Side-chain requirements of a minibinder against a DUF488 domain-containing protein

The starting design was a helical minibinder of 83 residues, modelled with its first and third helices lying against a DUF488 domain-containing protein from Planctomycetota. All structures and binding effects described here were predicted by computation, and none should be taken as an experimental observation.

Target sequence: MSVGIKTKSIYDEGTPGEGFRLLVMRRWPRGIRKTRIDEWDRDLSPSLGLLNDWIKKKIHFKEFKKRYVNEMRGSLQRQKIQLLAERAEKETIILLCHEEEDTYCHRKMLKELIDKCR

Starting binder sequence: SRERRDREALYDFAEEMNEILDEAERAGERMSPEEVRRRLMRLVRRYLRVLRRNEERRLQVIELFRDYWEDYLERRRRRRRRR

The two are predicted to dock like this:
Amino acid sequence: MSVGIKTKSIYDEGTPGEGFRLLVMRRWPRGIRKTRIDEWDRDLSPSLGLLNDWIKKKIHFKEFKKRYVNEMRGSLQRQKIQLLAERAEKETIILLCHEEEDTYCHRKMLKELIDKCR
Amino acid sequence: SRERRDREALYDFAEEMNEILDEAERAGERMSPEEVRRRLMRLVRRYLRVLRRNEERRLQVIELFRDYWEDYLERRRRRRRRR
Repeated sequence: MSVGIKTKSIYDEGTPGEGFRLLVMRRWPRGIRKTRIDEWDRDLSPSLGLLNDWIKKKIHFKEFKKRYVNEMRGSLQRQKIQLLAERAEKETIILLCHEEEDTYCHRKMLKELIDKCR
Repeated sequence: SRERRDREALYDFAEEMNEILDEAERAGERMSPEEVRRRLMRLVRRYLRVLRRNEERRLQVIELFRDYWEDYLERRRRRRRRR
């Protein structure tokens, strides 16, 4: 089994034993039962204001990425990211959000931040 | 375990808030903001009782309510401006 940080959509089919399923969304996704995740961490999701600016197309992706990375520099966020980096040495952690693709999703940025703490 | 049950209670709370707000969206002006808030607050009080021994999760219930309520008010304000 490969260990480390993985990303996927919460709407993709899960498999038993795939890893620790960490939901990183501001709000609970529609149509998802509680059994689809192991933990929900809103502190590692974009803030409401940032999410709203992105959804309403008030900012482009470069600005979204810059602001999200800056939000993850908070003391609580850095602490959580460091702990996830340590866990990822020993187990698979799956970062979940609703986007079908990683390209424009904070889960990819979060994975990169966790990987840099290694 | 208690921690697992408490986590799942929080997730149930969030799912039930989604249901209330989806119903409010479908009802439009037939459901007043006061009624929406009343239903959400009944849900908040219920889950604060379920989580009476878990201060961290109780704070999360309150934070979720504030987040969802602010979003509801903002969306309602936008709809009324369009008229």

On the binder's first helix, Tyr11 and Ala14 lay against Trp28, in a target loop, and Trp40, in a target strand. On its third helix, Leu64 also met Trp40. Around this region, acidic binder residues paired with the target's Arg26, Arg27, Arg30, Lys34, Arg42 and Lys56, while binder arginines paired with its Glu39. Each variant was made from, and compared with, the best design up to that point, called the baseline.

The first variant combined A14L, E63A and L64H. Binder Ala14 had rested on target Trp28 and Trp40, Leu64 had lain against Trp40 and Arg42, and Glu63 had only grazed Arg42. Predicted affinity for the target worsened greatly, and no reliable bound arrangement emerged. Leucine may have crowded the tryptophans, or histidine may have been too polar to replace Leu64, but the effects could not be separated.

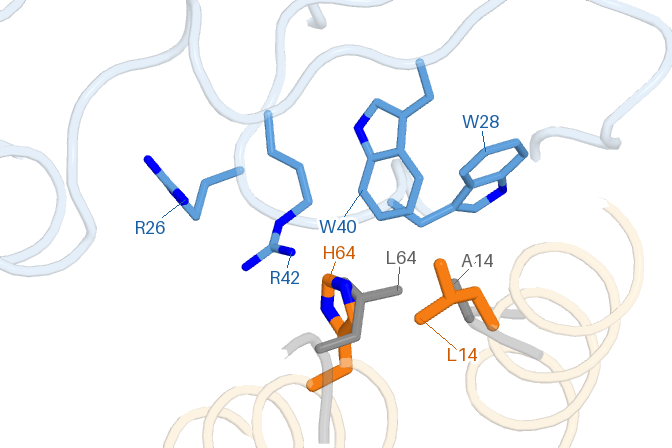
L64H and A14L near target Arg26, Trp28, Trp40 and Arg42, with old side chains in gray, new ones in orange and target residues in blue. In every panel, a dashed line is a polar contact in that particular model; only those that persist from model to model count as bonds in the text.

R7Y replaced a first-helix arginine that had formed a hydrogen bond to the backbone of target Asp38 and a salt bridge with Glu39. Computed affinity following this edit turned out far lower, and the binder could not be placed with confidence. A rigid, neutral ring probably could not substitute for a long, positive side chain beside this acidic stretch.

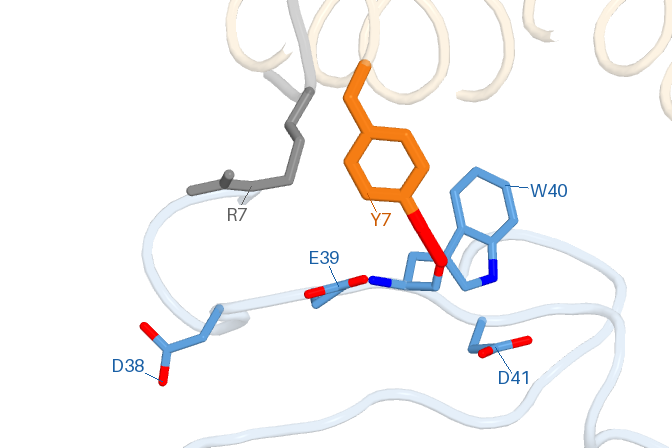
R7Y beside target Asp38, Glu39, Trp40 and Asp41.

R57Q, D67K and R78Q all fell on the third helix. Binder Arg57 had paired with target Glu39, Asp67 had bridged Arg26 and Arg42, and Arg78 had sat near the similarly charged Lys56. The variant showed greatly reduced binding in the prediction, again without a dependable model of the complex. Placing lysine among target arginines was a plausible cause, although the loss of Arg57 could also have mattered.

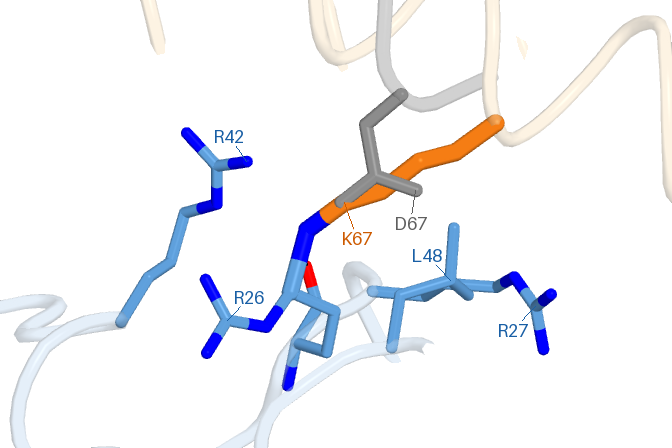
D67K with target Arg26, Arg27, Arg42 and Leu48.

Y11L, D67G and E70H were tested together. Binder Tyr11 had nestled among target Trp28, Lys34, Ile37, Glu39 and Trp40 and hydrogen-bonded to the Trp40 backbone; Asp67 held its salt bridges, and Glu70 only brushed Leu48. Modelled affinity worsened sharply, leaving the binder's position uncertain. Leucine may have underfilled the space occupied by the ring, while glycine removed a charge and could have loosened the helix.

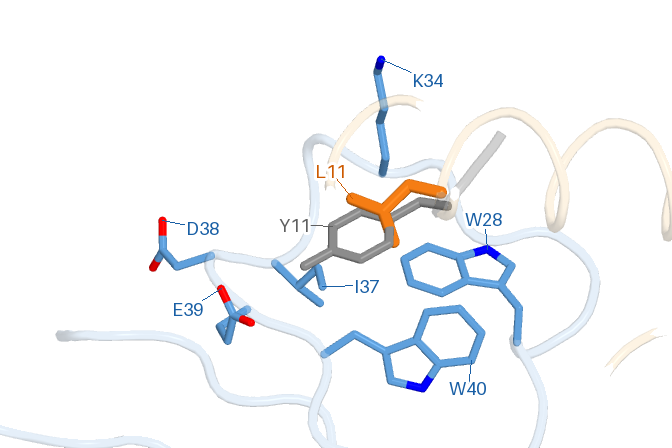
Y11L among target Trp28, Lys34, Ile37, Asp38, Glu39 and Trp40.

D67N alone exchanged the binder aspartate that bridged target Arg26 and Arg42 for a neutral amide of similar size. Predicted affinity after the edit was far lower. Asn67 instead hydrogen-bonded to Arg27 and touched Leu48, and the binder shifted, gaining contacts with Arg30 and Arg33 but losing its salt bridges to Glu39. Since the side chain's shape had hardly changed, the negative charge appeared to be the important property, consistent with the lysine and glycine variants.

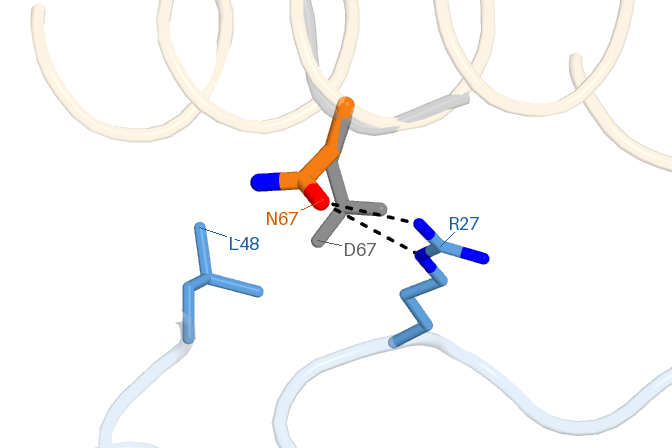
D67N near target Arg27 and Leu48, with the old binder superimposed on the new pose.

E8K reversed the charge of a first-helix glutamate that had lain against target Lys34. This variant showed reduced predicted binding. Lys8 still met Lys34 and added a hydrogen bond to the backbone of Ile37, but the proximity of like charges may have cost more than that bond returned.

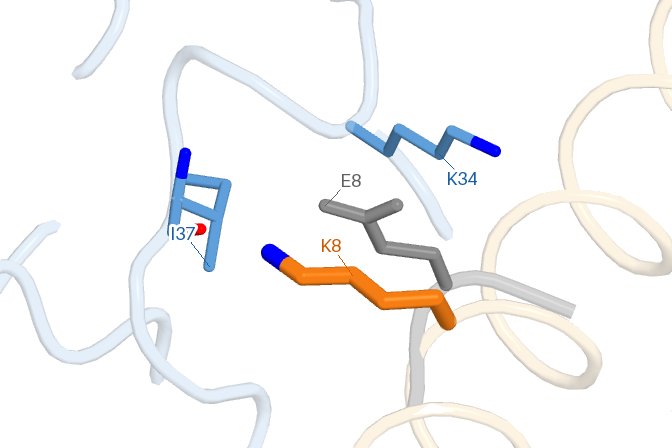
E8K beside target Lys34 and Ile37.

E74F changed a third-helix glutamate that had formed a salt bridge with target Lys56. Computed affinity was roughly maintained, and the edit was not kept. Phe74 lay against Lys56, and binder Arg78 was no longer close to that lysine. Either these changes offset the lost ion pair, or this edge of the interface contributed little.

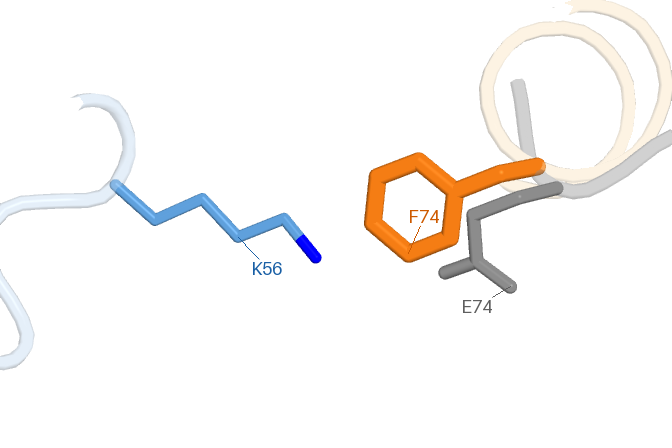
E74F beside target Lys56.

D71L replaced the binder aspartate that had both leaned on target Arg27 and paired with its charge. Affinity following the edit turned out essentially unchanged in the model, so the baseline stood. Leu71 preserved the nonpolar contact, while binder Asn18 lost touch with target Arg30. The charge at position 71 thus seemed much more dispensable than that at 67.

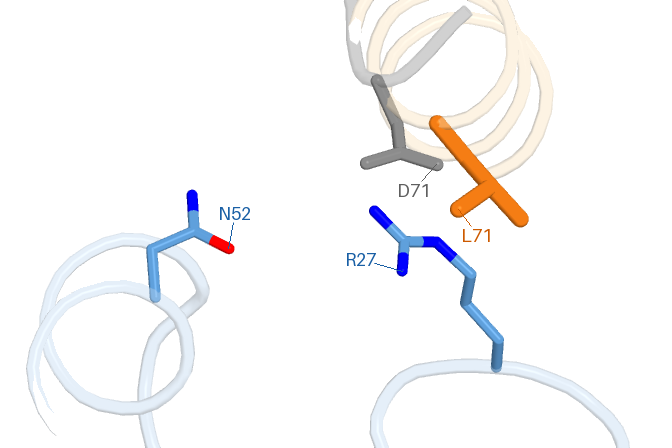
D71L near target Arg27 and Asn52.

D12S substituted serine for a first-helix aspartate that had rested against target Lys34 in a salt bridge. The variant showed improved predicted binding and became the baseline. Ser12 hydrogen-bonded to Lys34, and binder Glu15 gained contacts with Trp28, Arg33 and the Lys34 backbone, although the salt bridges to Glu39 and that between Asp67 and Arg42 dropped out. The smaller residue may have let the helix settle more favorably against the target loop.

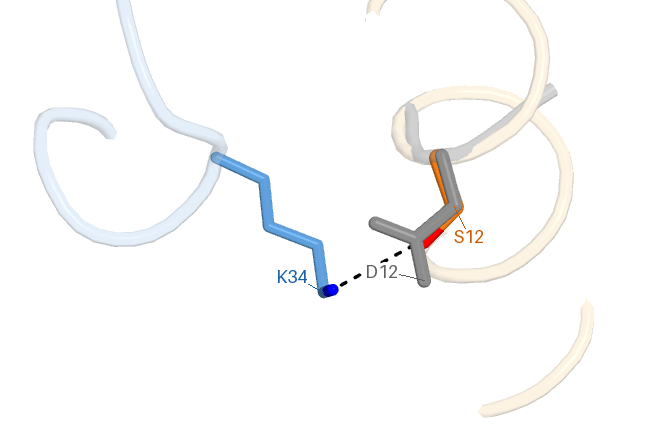
D12S beside target Lys34.

L10Y, Y11F and E15M were then introduced along the first helix. Binder Leu10 had made no lasting target contact, Tyr11 had occupied its site between Trp28 and Trp40, and Glu15 had touched Trp28, Arg33 and Lys34. Predicted affinity improved, and all three edits were carried forward. Tyr10 reached Trp40, Phe11 kept the tyrosine's packing without its hydrogen bond, and Met15 lay across Trp28 and Lys34; binder Arg57 also regained Glu39. Better nonpolar coverage of the tryptophans was a likely explanation, though no single edit could be credited.

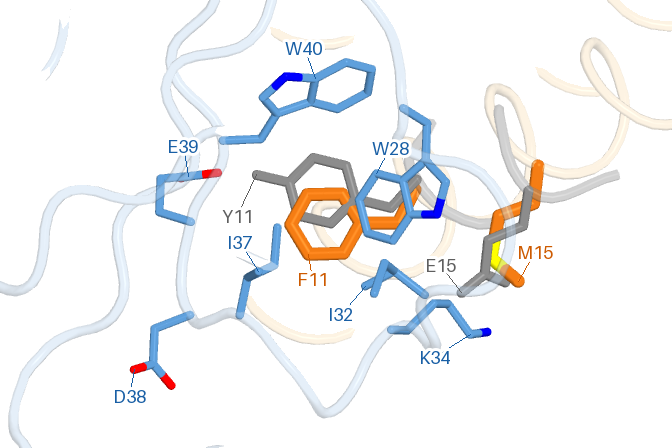
Y11F and E15M with target Trp28, Ile32, Lys34, Ile37, Asp38, Glu39 and Trp40.

Another variant combined R7K, F11Y and Y68D. Binder Arg7 had bonded to the backbone of target Asp38 and touched Glu39, Phe11 had sat among the tryptophans and their neighbors, and Tyr68 had contacted Arg27 and the Trp28 backbone. Modelled affinity after these edits was lower. Yet Lys7 retained the backbone bond and paired with Glu39, Tyr11 hydrogen-bonded to Glu39 and Trp40, and Asp68 paired with Arg27. The contacts did not explain the decline, though polar groups must shed water to form such bonds and may gain little overall.

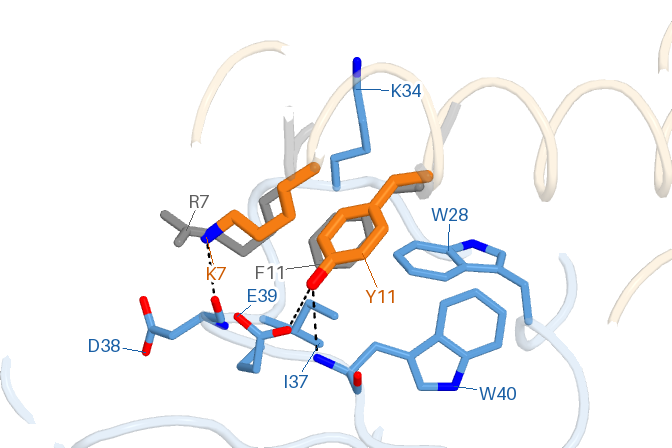
F11Y and R7K with target Trp28, Lys34, Ile37, Asp38, Glu39 and Trp40.

E8T, R57Y and R78Q altered a binder glutamate that now only skimmed target Lys34, an arginine paired with Glu39 and an arginine lying against Lys56. The variant showed greatly reduced computed binding. Thr8 met Lys34, Tyr57 and Gln78 scarcely reached their former partners, and binder Arg7 took up a salt bridge with Glu39. Losing Arg57 may have contributed, but D12S had improved the prediction without its salt bridge, so the cause remained uncertain.

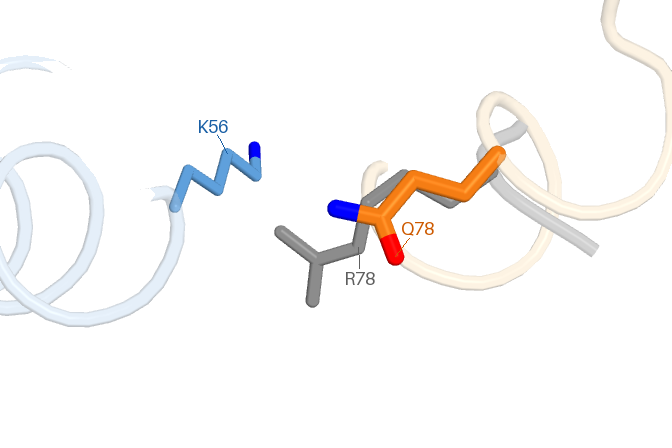
R78Q beside target Lys56.

L59D, E63D and Y68A were all third-helix edits. Binder Leu59 had no persistent target contact, Glu63 lightly touched Arg42, and Tyr68 lay on Arg27 while bonding to the Trp28 backbone. Predicted affinity improved, making this variant the baseline. Asp63 formed a salt bridge with Arg42, Ala68 retained only a marginal contact with Arg27, and Asp59 stayed clear of the target. The shorter acid may have been better placed for Arg42, and the tyrosine was evidently not essential, but the individual contributions were unresolved.

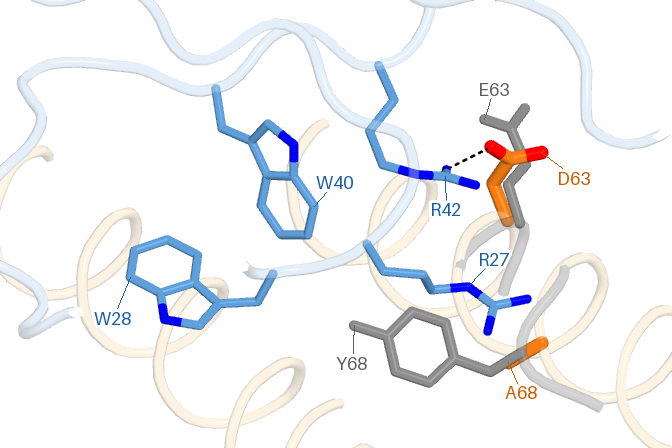
Y68A and E63D near target Arg27, Trp28, Trp40 and Arg42.

R57G, D63N and L64Y changed the binder residues that respectively paired with target Glu39, paired with Arg42, and lay against Trp40 and Arg42. Computed affinity following these edits turned out far lower, and no credible complex was obtained. The removal of charged partners, the flexibility of glycine within a helix and the bulk of tyrosine could each have contributed.

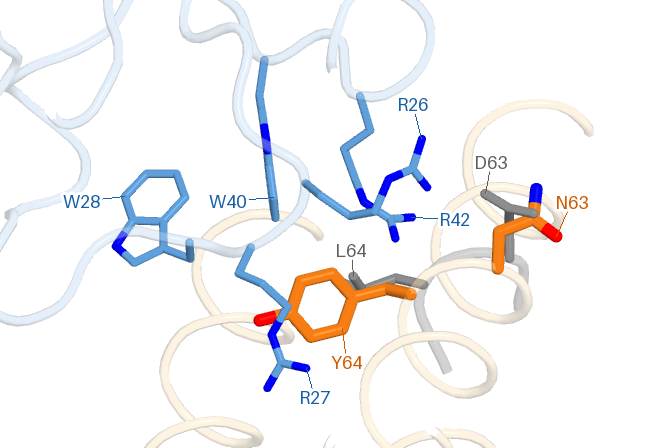
L64Y and D63N with target Arg26, Arg27, Trp28, Trp40 and Arg42.

A14G removed the binder methyl group that had rested on target Trp28 and Trp40. This variant showed improved predicted binding and was adopted as the baseline. Gly14 made only slight contact with the tryptophans, and no new interaction accounted for the gain. Glycine usually destabilizes helices, but here it may have relieved crowding, which would also fit the poor result of the variant containing Leu14.

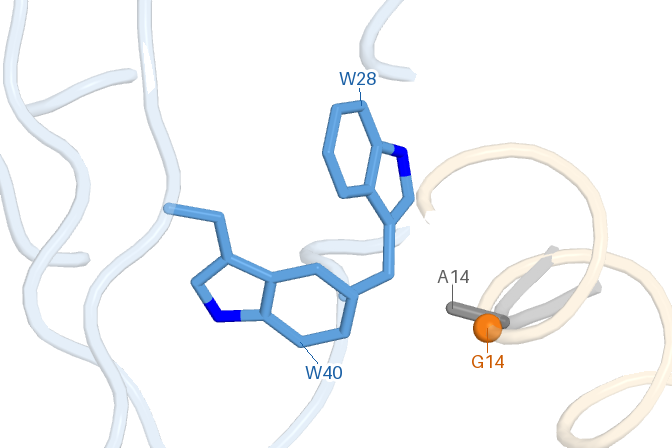
A14G beside target Trp28 and Trp40.

M41R and V44A, on the binder's second helix, were combined with E70A on its third; none of the old residues had been in regular contact with the target. Modelled affinity was about the same, and the baseline was retained. The new residues also stayed away from the target, which probably explained their small effect.

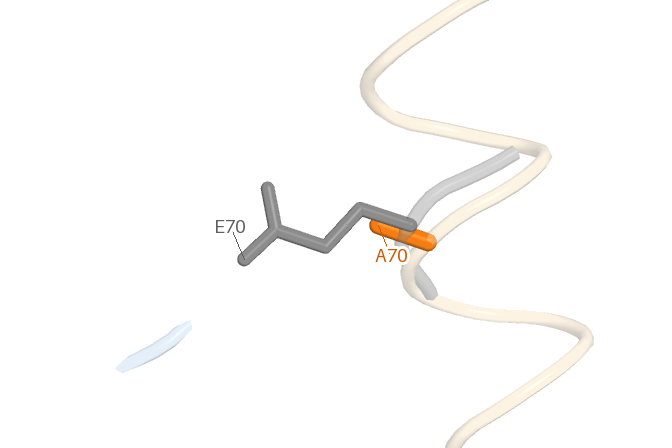
E70A, with no target residue near enough to be drawn.

D22S, D63M and L64E replaced the binder aspartates paired with target Arg30 and Arg42 and the leucine against Trp40 and Arg42. Predicted affinity after these edits was far lower. Ser22 lost Arg30 and Met63 hardly reached Arg42, while Glu64 kept the leucine's contacts and added a salt bridge with Arg42. That bridge apparently could not make up for the lost ion pairs, the placement of a charge against Trp40, or both.

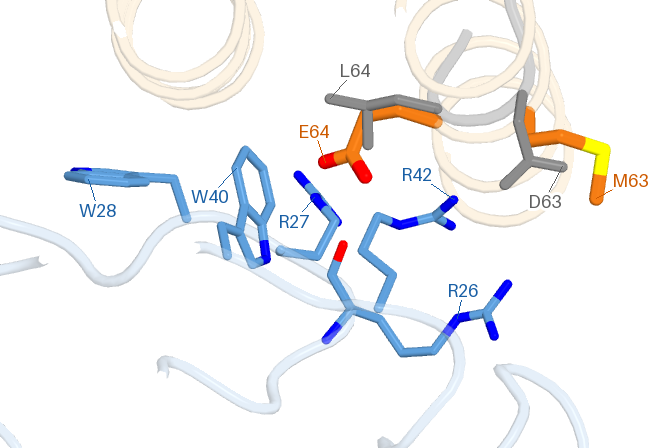
L64E and D63M with target Arg26, Arg27, Trp28, Trp40 and Arg42.

The best design overall was the baseline established by A14G, carrying L10Y, Y11F, D12S, A14G, E15M, L59D, E63D and Y68A. Its interface was modelled with confidence, and its predicted binding was far better than that of the starting design.

Final binder sequence: SRERRDREAYFSFGMEMNEILDEAERAGERMSPEEVRRRLMRLVRRYLRVLRRNEERRDQVIDLFRDAWEDYLERRRRRRRRR

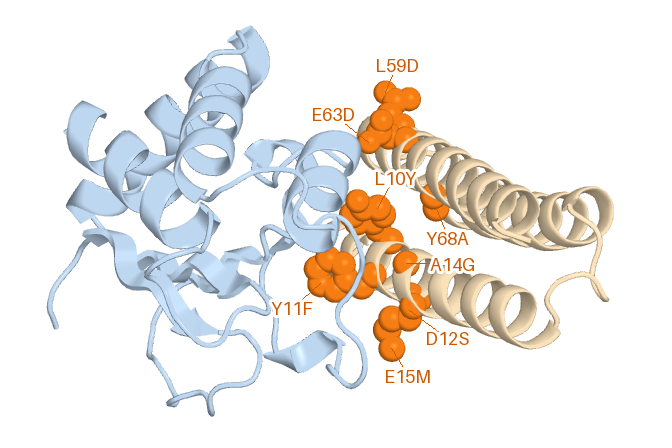
The whole final complex, with the target in pale blue, the binder in pale orange and side chains that differ from the start as orange spheres.

Taken together, the predictions favored a close, largely nonpolar fit over target Trp28 and Trp40, supplied by an aromatic ring at binder position 11, Tyr10, Met15 and Leu64, with minimal bulk at position 14. Around it they favored serine at 12 beside Lys34, arginine at 7 toward Asp38, and an acid at 67 facing Arg26 and Arg42, each supported by a single-edit variant. Asp63 toward Arg42, Asp22 toward Arg30 and Arg57 toward Glu39 were also retained, although they, like the residues at 10, 11, 15 and 64, were tested only in combination. Positions 71 and 74 tolerated hydrophobic replacements. The predictions argued against neutralizing position 67, placing lysine at 8 or tyrosine at 7 and, less certainly, enlarging position 14 or putting a polar or bulkier residue at 64.